Side-chain replacements in an antibody against acylphosphatase

The target was acylphosphatase from Niabella, possibly a single domain of it: MKTKKIVITGKVQGVFFRKSAKEQADIMGILGTAENQSDGSVLIYAAGDEEPLQRFTDWCRKGPANATVTQVEVTDVPETQEYRWFEILG

The starting antibody Fv, with its heavy chain (HC) and light chain (LC) each numbered sequentially, was: VH: QVQLQQWGAGLLKPSETLSLTCGVYGESFGYFAWSWVRQPPGKRLEWIGEIEDDGEIIYHPSLKSRVTISLDMSKNQFSLNLTSVTAADTAVYFCARLDTTLNSVRAPWGQGTLVTVSS VL: DIQMTQSPSFVSASVGDRVTITCRASQGVYNNLAWYQQKPGKAPKLVIYAADVLQSGVPSRFSGSGSGTEFTLTISSLQPEDFATYYCQHYYIDSSFGQGTKLEIK

Here is the predicted structure of the unmutated complex.
Amino acid sequence: MKTKKIVITGKVQGVFFRKSAKEQADIMGILGTAENQSDGSVLIYAAGDEEPLQRFTDWCRKGPANATVTQVEVTDVPETQEYRWFEILG
Amino acid sequence: QVQLQQWGAGLLKPSETLSLTCGVYGESFGYFAWSWVRQPPGKRLEWIGEIEDDGEIIYHPSLKSRVTISLDMSKNQFSLNLTSVTAADTAVYFCARLDTTLNSVRAPWGQGTLVTVSS
Amino acid sequence: DIQMTQSPSFVSASVGDRVTITCRASQGVYNNLAWYQQKPGKAPKLVIYAADVLQSGVPSRFSGSGSGTEFTLTISSLQPEDFATYYCQHYYIDSSFGQGTKLEIK
């Protein structure tokens, strides 16, 4: 189980990004959170096994149909939280 | 505190168009998602559709051909039009904000408007 | 479409009783489930979201559990103000509501 911090930049708010991310995470068994940032980006903390987590990260580079993703920053982070589900914060 | 208030005609004849408006008060209207739900007398709540903060609209498949939801940013209002009504459309209609922090659950809700379609 | 079925349709209980209401989805919805309380003539109020997370301002006697296709709402010690109809709602992709459970105080 690894945790990644994923920051998605582009036209990514107001396009169902967080809802679509939860749907993908639920299917792939990814836990964590998604939150809109004041700078227009989407912040995701994603936790899971390496292979599903890579598939989820790859999905984030595309996003939902109406999104335009221009940058995705991925950082490995310590597992300091226990998530039970993937949840949308704000 | 955000508050939702609704208005529109509550008594219709068959084949008329239902038209309701929901006003958003108290906080900046902003880019929020908005929804319409109805409840026929003595029956369950029925989702009608929603307009997302980017303007994308999703309707319940059974209503898609008759329903229009629209947003007026300049007035902080969103509306529901349902064409060709029948007695089956008699219900209390509610507007609600979709709370994206709660995975598209609905809070707050408007006060509700009873719409009766005569026989 | 995902059909939501609640049971029982009606509960008669006394103040202080423990009440459990069940919601069943025709297809898996993961944890994308909410519970609402509705009193006569009023809009519904959110009680539980994400299957088991208590909405702010809701008394701790309310709790939710379950995932996938089977969910429960529990009131651990019924109070007079809990008389209402309770609805579950899934929000996986689209949305639909259960038929409701009317809770009546003896």
């Amino acid at each position: 189980m690894k945790t990644k911090k994923i920051v998605i930049t582009g036209k990514v708010q107001g396009v169902f990004f967080r809802k679509s991310a939860k749907e993908q995470a639920d299917i792939m068994g990814i836990l964590g959170t998604a939150e809109n940032q004041s700078d227009g980006s989407v912040l995701i903390y994603a936790a899971g096994d390496e292979e599903p987590l890579q598939r989820f990260t790859d999905w984030c580079r595309k996003g939902p149909a109406n999104a335009t993703v221009t940058q995705v920053e991925v950082t490995d982070v310590p597992e300091t939280q226990e998530y039970r589900w993937f949840e949308i914060l704000g | 505190q955000v508050q939702l208030q609704q208005w529109g005609a509550g008594l219709l004849k068959p084949s008329e168009t239902l038209s309701l408006t929901c006003g958003v008060y108290g906080e900046s209207f902003g880019y929020f998602a908005w929804s319409w739900v109805r409840q026929p007398p003595g029956k369950r709540l029925e989702w009608i559709g929603e307009i997302e903060d980017d303007g994308e609209i999703i309707y319940h498949p059974s209503l898609k051909s008759r329903v229009t939801i629209s947003l007026d940013m300049s007035k902080n209002q969103f509306s529901l039009n349902l064409t060709s009504v029948t007695a089956a459309d008699t219900a209390v209609y509610f507007c609600a904000r979709l709370d994206t922090t709660l995975n598209s659950v609905r809070a707050p809700w408007g006060q509700g408007t009873l719409v009766t379609v005569s026989s | 479409d995902i059909q939501m079925t609640q049971s029982p349709s009606f509960v008669s209980a006394s103040v202080g009783d423990r009440v459990t209401i069940t919601c069943r989805a025709s297809q898996g919805v993961y944890n994308n489930l909410a519970w609402y309380q509705q009193k006569p003539g009023k809009a519904p109020k959110l009680v539980i979201y994400a299957a088991d997370v208590l909405q702010s301002g809701v008394p701790s006697r309310f709790s939710g559990s379950g995932s996938g296709t089977e969910f429960t709402l529990t009131i651990s010690s019924l109070q007079p103000e809990d008389f209402a109809t309770y609805y579950c709602q899934h929000y996986y992709i689209d949305s639909s509501f259960g038929q409701g459970t009317k809770l009546e105080i003896k």

None of these binders was made or assayed, so every structure and binding effect is a computed prediction.

Round 1 tried HC Asp54Glu + LC Tyr30Asn, which was inferior to the starting sequence by the score. LC Tyr30, in CDR-L1, had rested against target Asp26 and Trp85, while HC Asp54, in CDR-H2, only grazed target Gly14, Val15 and Asn66. The variant could not be placed reliably on the target. Losing the ring may have cost packing, but the two replacements could not be judged separately.

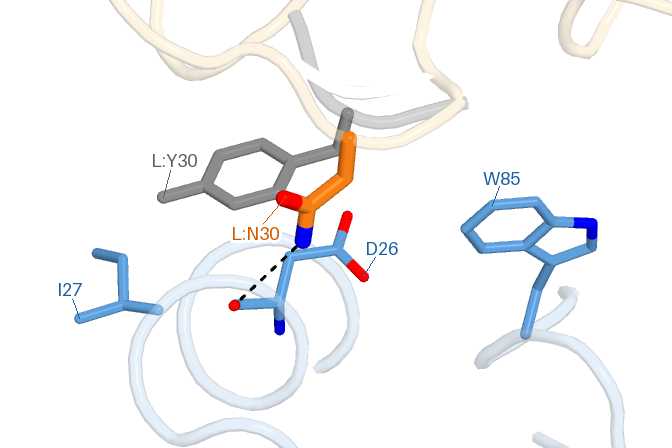
LC Tyr30Asn is shown near target Asp26, Ile27 and Trp85, with the old side chain gray, the new one orange and the target's residues blue. Each close-up shows one of several predicted models, with close polar atoms joined by dashes; some don't hold up in repeat predictions, and the text doesn't count them.

In round 2, LC Tyr30Phe was predicted to stabilize the complex, and the variant became the parent sequence, the basis for further replacements. Phenylalanine lay against target Asp26 and Trp85 just as tyrosine had. The ring apparently did the useful work, and removing the hydroxyl may have spared the cost of partly burying a polar group.

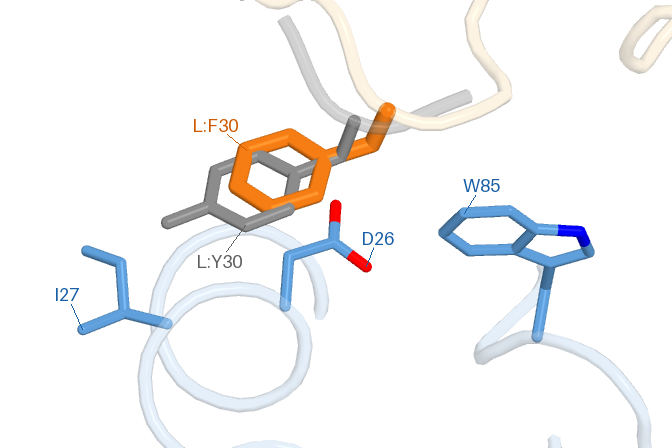
LC Tyr30Phe is shown beside target Asp26, Ile27 and Trp85.

With LC Ile93Tyr in round 3, the modelled interaction got weaker, and the parent sequence stayed. The isoleucine, in CDR-L3, had only brushed target Lys19 and Glu23. Tyrosine packed against that glutamate, and HC Glu50 gained a salt bridge to target Lys19. These seemingly helpful contacts did not explain the result.

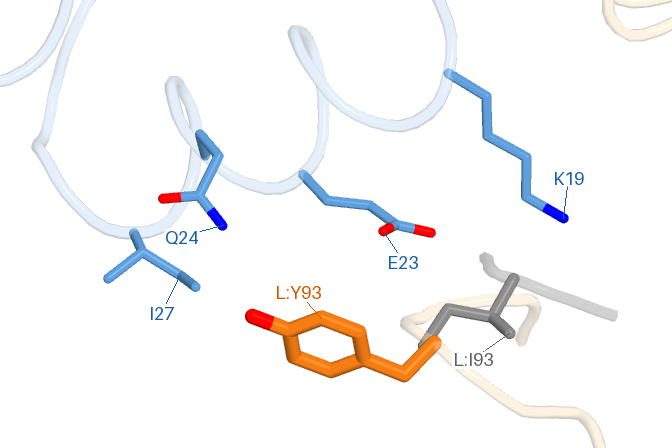
LC Ile93Tyr appears with target Lys19, Glu23, Gln24 and Ile27.

Round 4 introduced HC Phe29Tyr + HC Asp99Tyr, a pair far superior by the score, and both were carried forward. HC position 29, in CDR-H1, had no lasting target contact before or after. In CDR-H3, HC Asp99 had also lacked one, but its tyrosine replacement packed against target Ile88 and hydrogen-bonded to that residue's backbone.

The antibody also shifted on the target. HC Glu50 and Asp53 gained salt bridges to target Lys19 and Arg18, respectively, and HC Glu52 settled against the same lysine. Meanwhile LC Phe30 left target Trp85, and LC Asn31 lost its hydrogen bonds to target Lys22 and Glu87. Better pairing of acidic CDR-H2 with a basic stretch of target helix plausibly outweighed those losses, although neither replacement was tested alone.

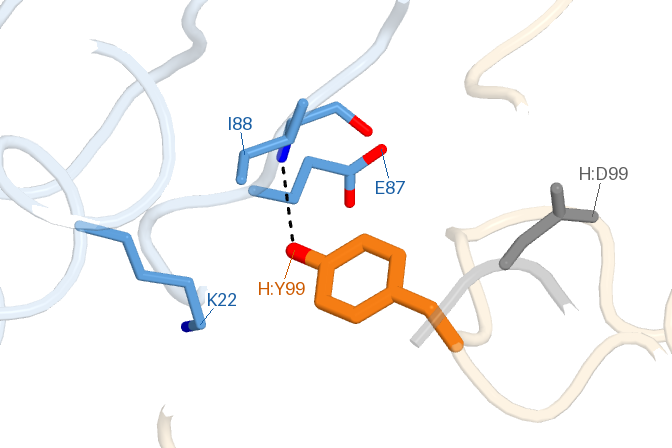
HC Asp99Tyr is drawn with target Lys22, Glu87 and Ile88.

HC Tyr31Phe + HC Tyr99Asp, in round 5, was predicted to destabilize the complex greatly and was discarded. HC Tyr31, in CDR-H1, had contacted target Arg18, Ile88, Leu89 and Gly90, with a main-chain hydrogen bond to the leucine's backbone. Phenylalanine kept only the glycine contact. The restored HC Asp99 lost hold of target Ile88, and the bridge from HC Asp53 to target Arg18 disappeared as some earlier LC contacts returned. This resembled a partial reversal of round 4, with the share of each replacement unresolved.

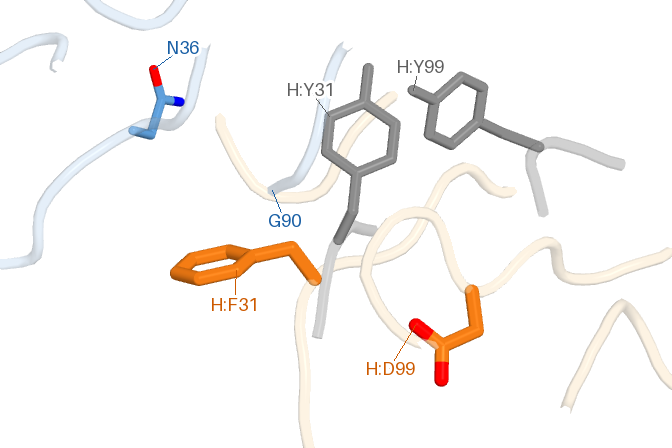
HC Tyr31Phe + HC Tyr99Asp is shown with target Asn36 and Gly90, the old binder overlaid on the new pose.

Round 6, HC Ile58Leu, left the modelled interaction about the same and was not kept. This CDR-H2 residue leaned on target Phe16 in both forms, and leucine also reached target Lys19. The two side chains share size and hydrophobicity, so moving the branch point apparently mattered little by itself.

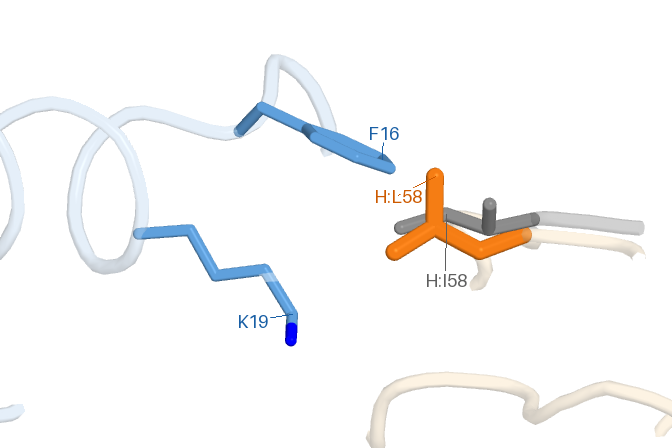
HC Ile58Leu appears beside target Phe16 and Lys19.

Round 7 combined HC Ile58Leu + LC Ile93Tyr, and the modelled interaction got stronger, so both entered the parent sequence. The leucine again touched target Phe16 and Lys19. By now LC Ile93 packed against target Lys19 and Glu23 and hydrogen-bonded to the lysine through its own backbone, and tyrosine preserved all of this. Alone, the leucine had been neutral and the tyrosine unfavorable, though the latter was tried before the shift of round 4. Either the new pose or the accompanying leucine may have let the broader ring fit along the target helix.

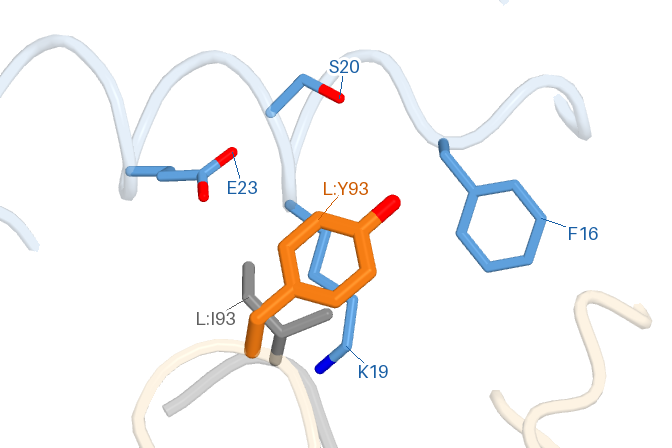
LC Ile93Tyr is shown with target Phe16, Lys19, Ser20 and Glu23.

LC Phe30Leu, in round 8, was far inferior by the score and was dropped. Phenylalanine had covered target Asp26 and Ile27, whereas leucine reached only the aspartate. LC Tyr92 and Tyr93 also came away from target Glu23, and HC Leu102 lost its backbone hydrogen bond to target Glu87. Hydrophobicity alone seemed insufficient, perhaps because the flat ring helped seat the neighboring loops.

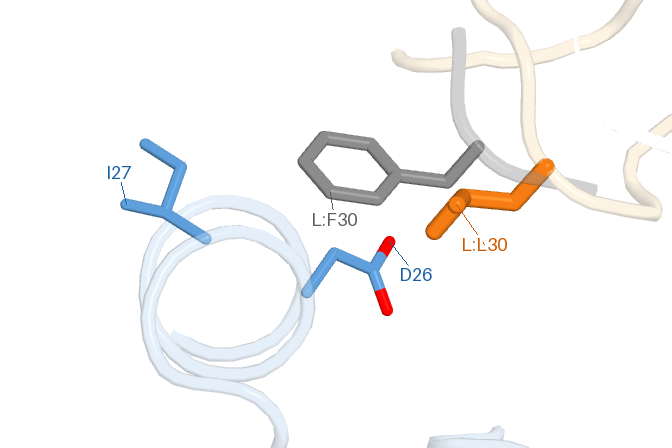
LC Phe30Leu is drawn next to target Asp26 and Ile27.

In round 9, HC Tyr31Phe + LC Asn32Ile made the modelled interaction much weaker and was rejected. No dependable pose emerged. In the parent sequence, LC Asn32 of CDR-L1 hydrogen-bonded to target Lys22 and Asp26, which an isoleucine side chain cannot do. HC Tyr31 had lain against target Arg18, Ile88 and Leu89, and removing its hydroxyl may also have contributed.

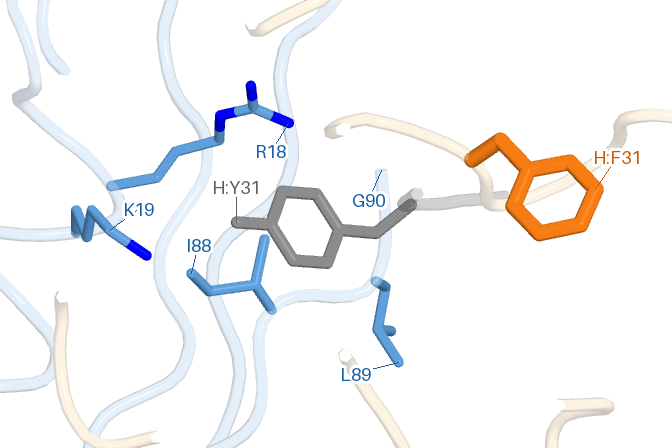
HC Tyr31Phe is shown with target Arg18, Lys19, Ile88, Leu89 and Gly90, the variant overlaid on the earlier design's pose.

Round 10 tested HC Leu58Phe + LC Tyr92Leu, which was predicted to destabilize the complex severely and was set aside. HC Leu58 had fitted against target Phe16 and Lys19, and LC Tyr92, in CDR-L3, against target Glu23. The variant's placement was uncertain, so crowding at the first site and lost ring surface at the second remained conjectures.

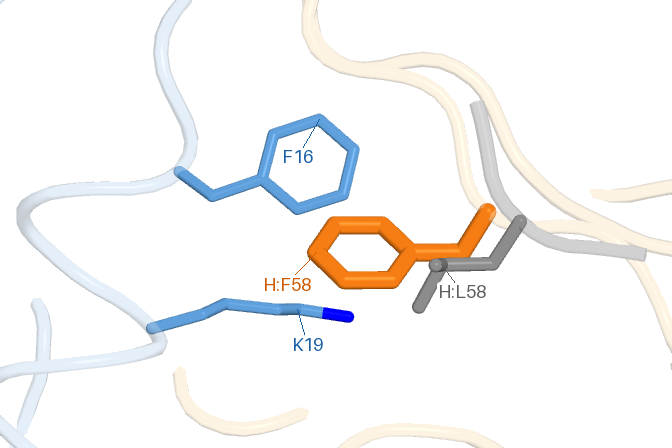
HC Leu58Phe appears with target Phe16 and Lys19.

The pair in round 11, HC Tyr99Thr + LC Asn32Phe, was far inferior by the score and was not retained. It too lacked a trustworthy pose. HC Tyr99 by this stage only skimmed target Lys22, Glu87 and Ile88, though its bulk may still have shaped CDR-H3. At LC position 32, a large nonpolar ring was probably a poor substitute for an amide bonded to two charged residues.

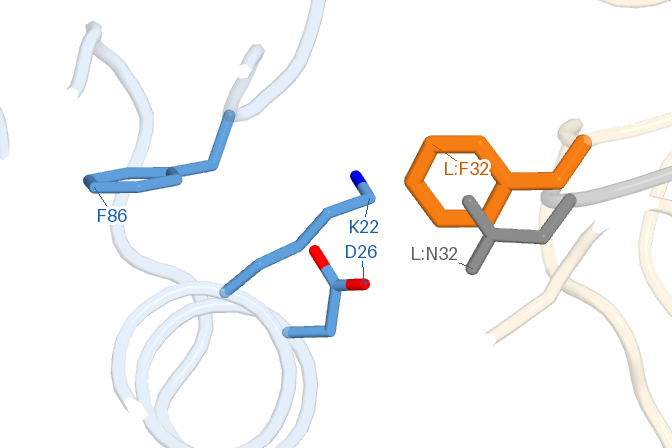
LC Asn32Phe is drawn with target Lys22, Asp26 and Phe86.

Round 12 brought LC Asn32Glu + LC Asp52Gln, and the modelled interaction got much weaker, leaving the parent sequence in place. Glutamate formed a salt bridge with target Lys22 but also put negative charge close to target Asp26. A neutral amide can accept a hydrogen bond from one and donate to the other, which probably suited the site better. In CDR-L2, glutamine gave up the salt bridge from LC Asp52 to target Arg84, and elsewhere LC Tyr93 lost contact with target Glu23. Either replacement could have been costly.

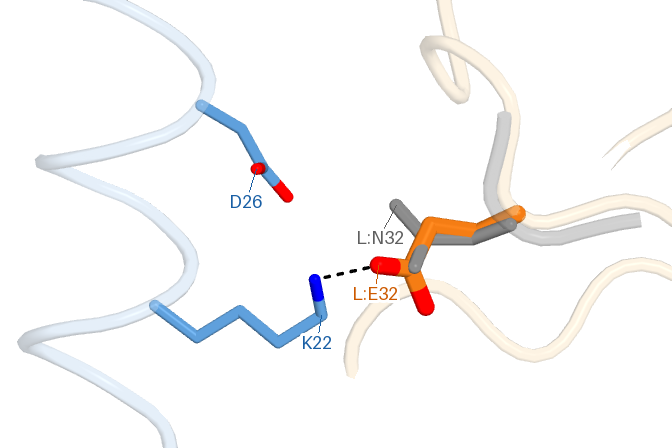
LC Asn32Glu is shown beside target Lys22 and Asp26.

LC Tyr93Asp, in round 13, was predicted to destabilize the complex greatly and was discarded. Tyrosine had lain along target Lys19 and Glu23, while the variant had no well-defined placement. Aspartate might have been expected to attract the lysine, but it offered little packing surface and may have been repelled by the glutamate.

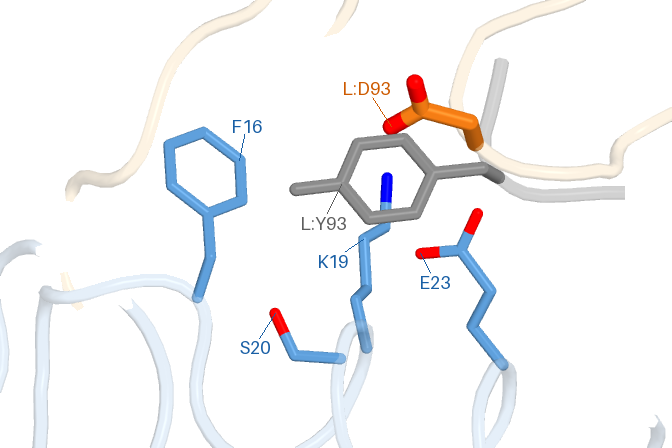
LC Tyr93Asp appears with target Phe16, Lys19, Ser20 and Glu23.

In round 14, HC Thr101Glu + LC Tyr92Met was inferior by the score and was not adopted. HC Thr101, in CDR-H3, had touched target Glu87, whereas glutamate lay against target Ile88, possibly avoiding the like charge. Next door, HC Leu102 lost its packing with target Trp85 and its backbone bond to target Glu87, and HC Glu52 no longer packed against target Lys19. Methionine kept the contact with target Glu23, although that did not rule out a cost there.

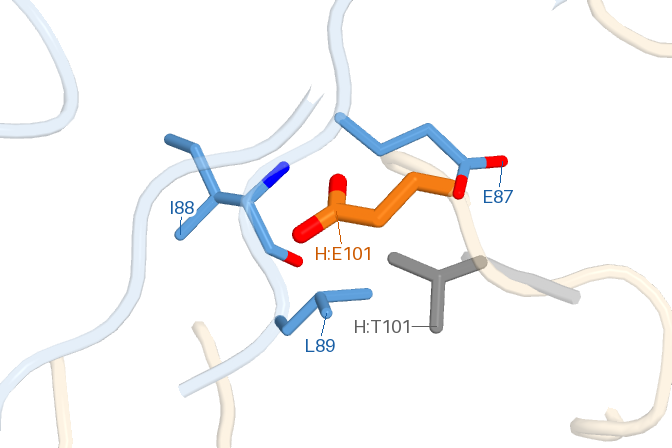
HC Thr101Glu is drawn with target Glu87, Ile88 and Leu89.

With LC Phe30Met + LC Tyr92Leu in round 15, the modelled interaction became far weaker, and the parent sequence stood. Methionine still reached target Asp26 and Ile27, and leucine still met target Glu23. Only the backbone bond from HC Leu102 to target Glu87 was lost, which hardly explained so large a drop. Rigid rings may have fitted this helix more closely than aliphatic chains touching the same residues.

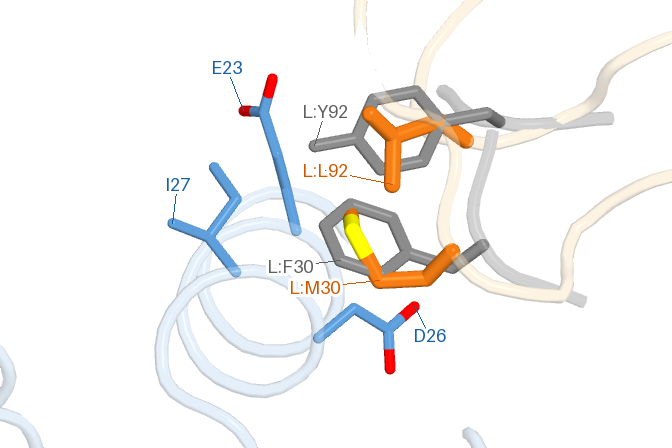
LC Phe30Met + LC Tyr92Leu is shown with target Glu23, Asp26 and Ile27.

Round 16 tried HC Gly30Thr + LC Tyr93Glu, which was far inferior by the score and was rejected. No pose could be assigned with confidence. HC Gly30, in CDR-H1, had been in faint contact with target Leu89 and Gly90, and threonine may have restricted that loop. The glutamate replaced a ring near target Glu23 with an acid, echoing round 13, though its effect was not isolated.

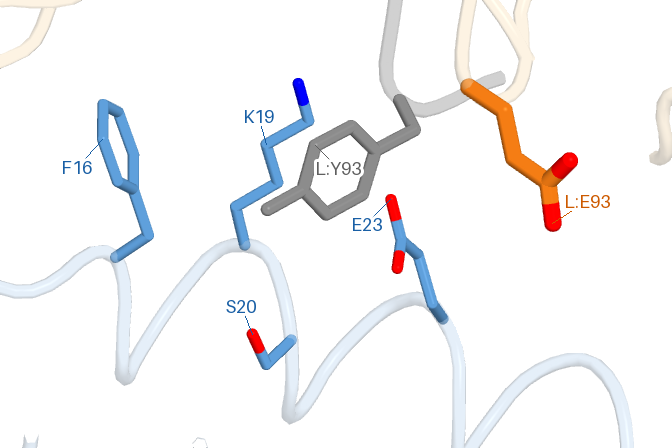
LC Tyr93Glu appears with target Phe16, Lys19, Ser20 and Glu23.

The best design was that of round 7, carrying HC Phe29Tyr + HC Ile58Leu + HC Asp99Tyr + LC Tyr30Phe + LC Ile93Tyr. It was far superior to the start by the score, and its interface was predicted with confidence. Its sequence was: VH: QVQLQQWGAGLLKPSETLSLTCGVYGESYGYFAWSWVRQPPGKRLEWIGEIEDDGEILYHPSLKSRVTISLDMSKNQFSLNLTSVTAADTAVYFCARLYTTLNSVRAPWGQGTLVTVSS VL: DIQMTQSPSFVSASVGDRVTITCRASQGVFNNLAWYQQKPGKAPKLVIYAADVLQSGVPSRFSGSGSGTEFTLTISSLQPEDFATYYCQHYYYDSSFGQGTKLEIK

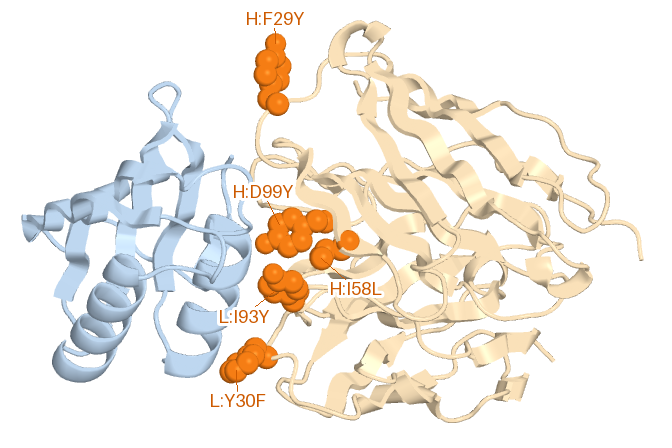
The whole final complex is shown with the target pale blue, the binder pale orange and the side chains that differ from the start as orange spheres.

Overall, the predictions favored a binder with an acidic CDR-H2, pairing HC Glu50 and Glu52 with target Lys19, and HC Asp53 and Asp54 with target Arg18, while HC Glu56 and an aliphatic HC Leu58 covered target Phe16. Along target Glu23, Asp26 and Ile27 they favored rings: LC Phe30, probably LC Tyr92 and, in the later pose alongside HC Leu58, LC Tyr93. The neutral amide of LC Asn32 appeared to suit the opposite charges of target Lys22 and Asp26. Toward the target's C-terminus, HC Tyr31, Thr101 and Leu102 supplied packing and backbone bonds, and LC Asp52 paired with target Arg84. HC Tyr29 and Tyr99 were favored as a pair despite little direct contact in the end.

The predictions most clearly disfavored leucine at LC position 30 and aspartate at LC position 93. Paired replacements also argued, less directly, against nonpolar residues at LC position 32, removing the ring of LC Tyr92 or the hydroxyl of HC Tyr31, and placing new acids beside target Glu23, Asp26 or Glu87.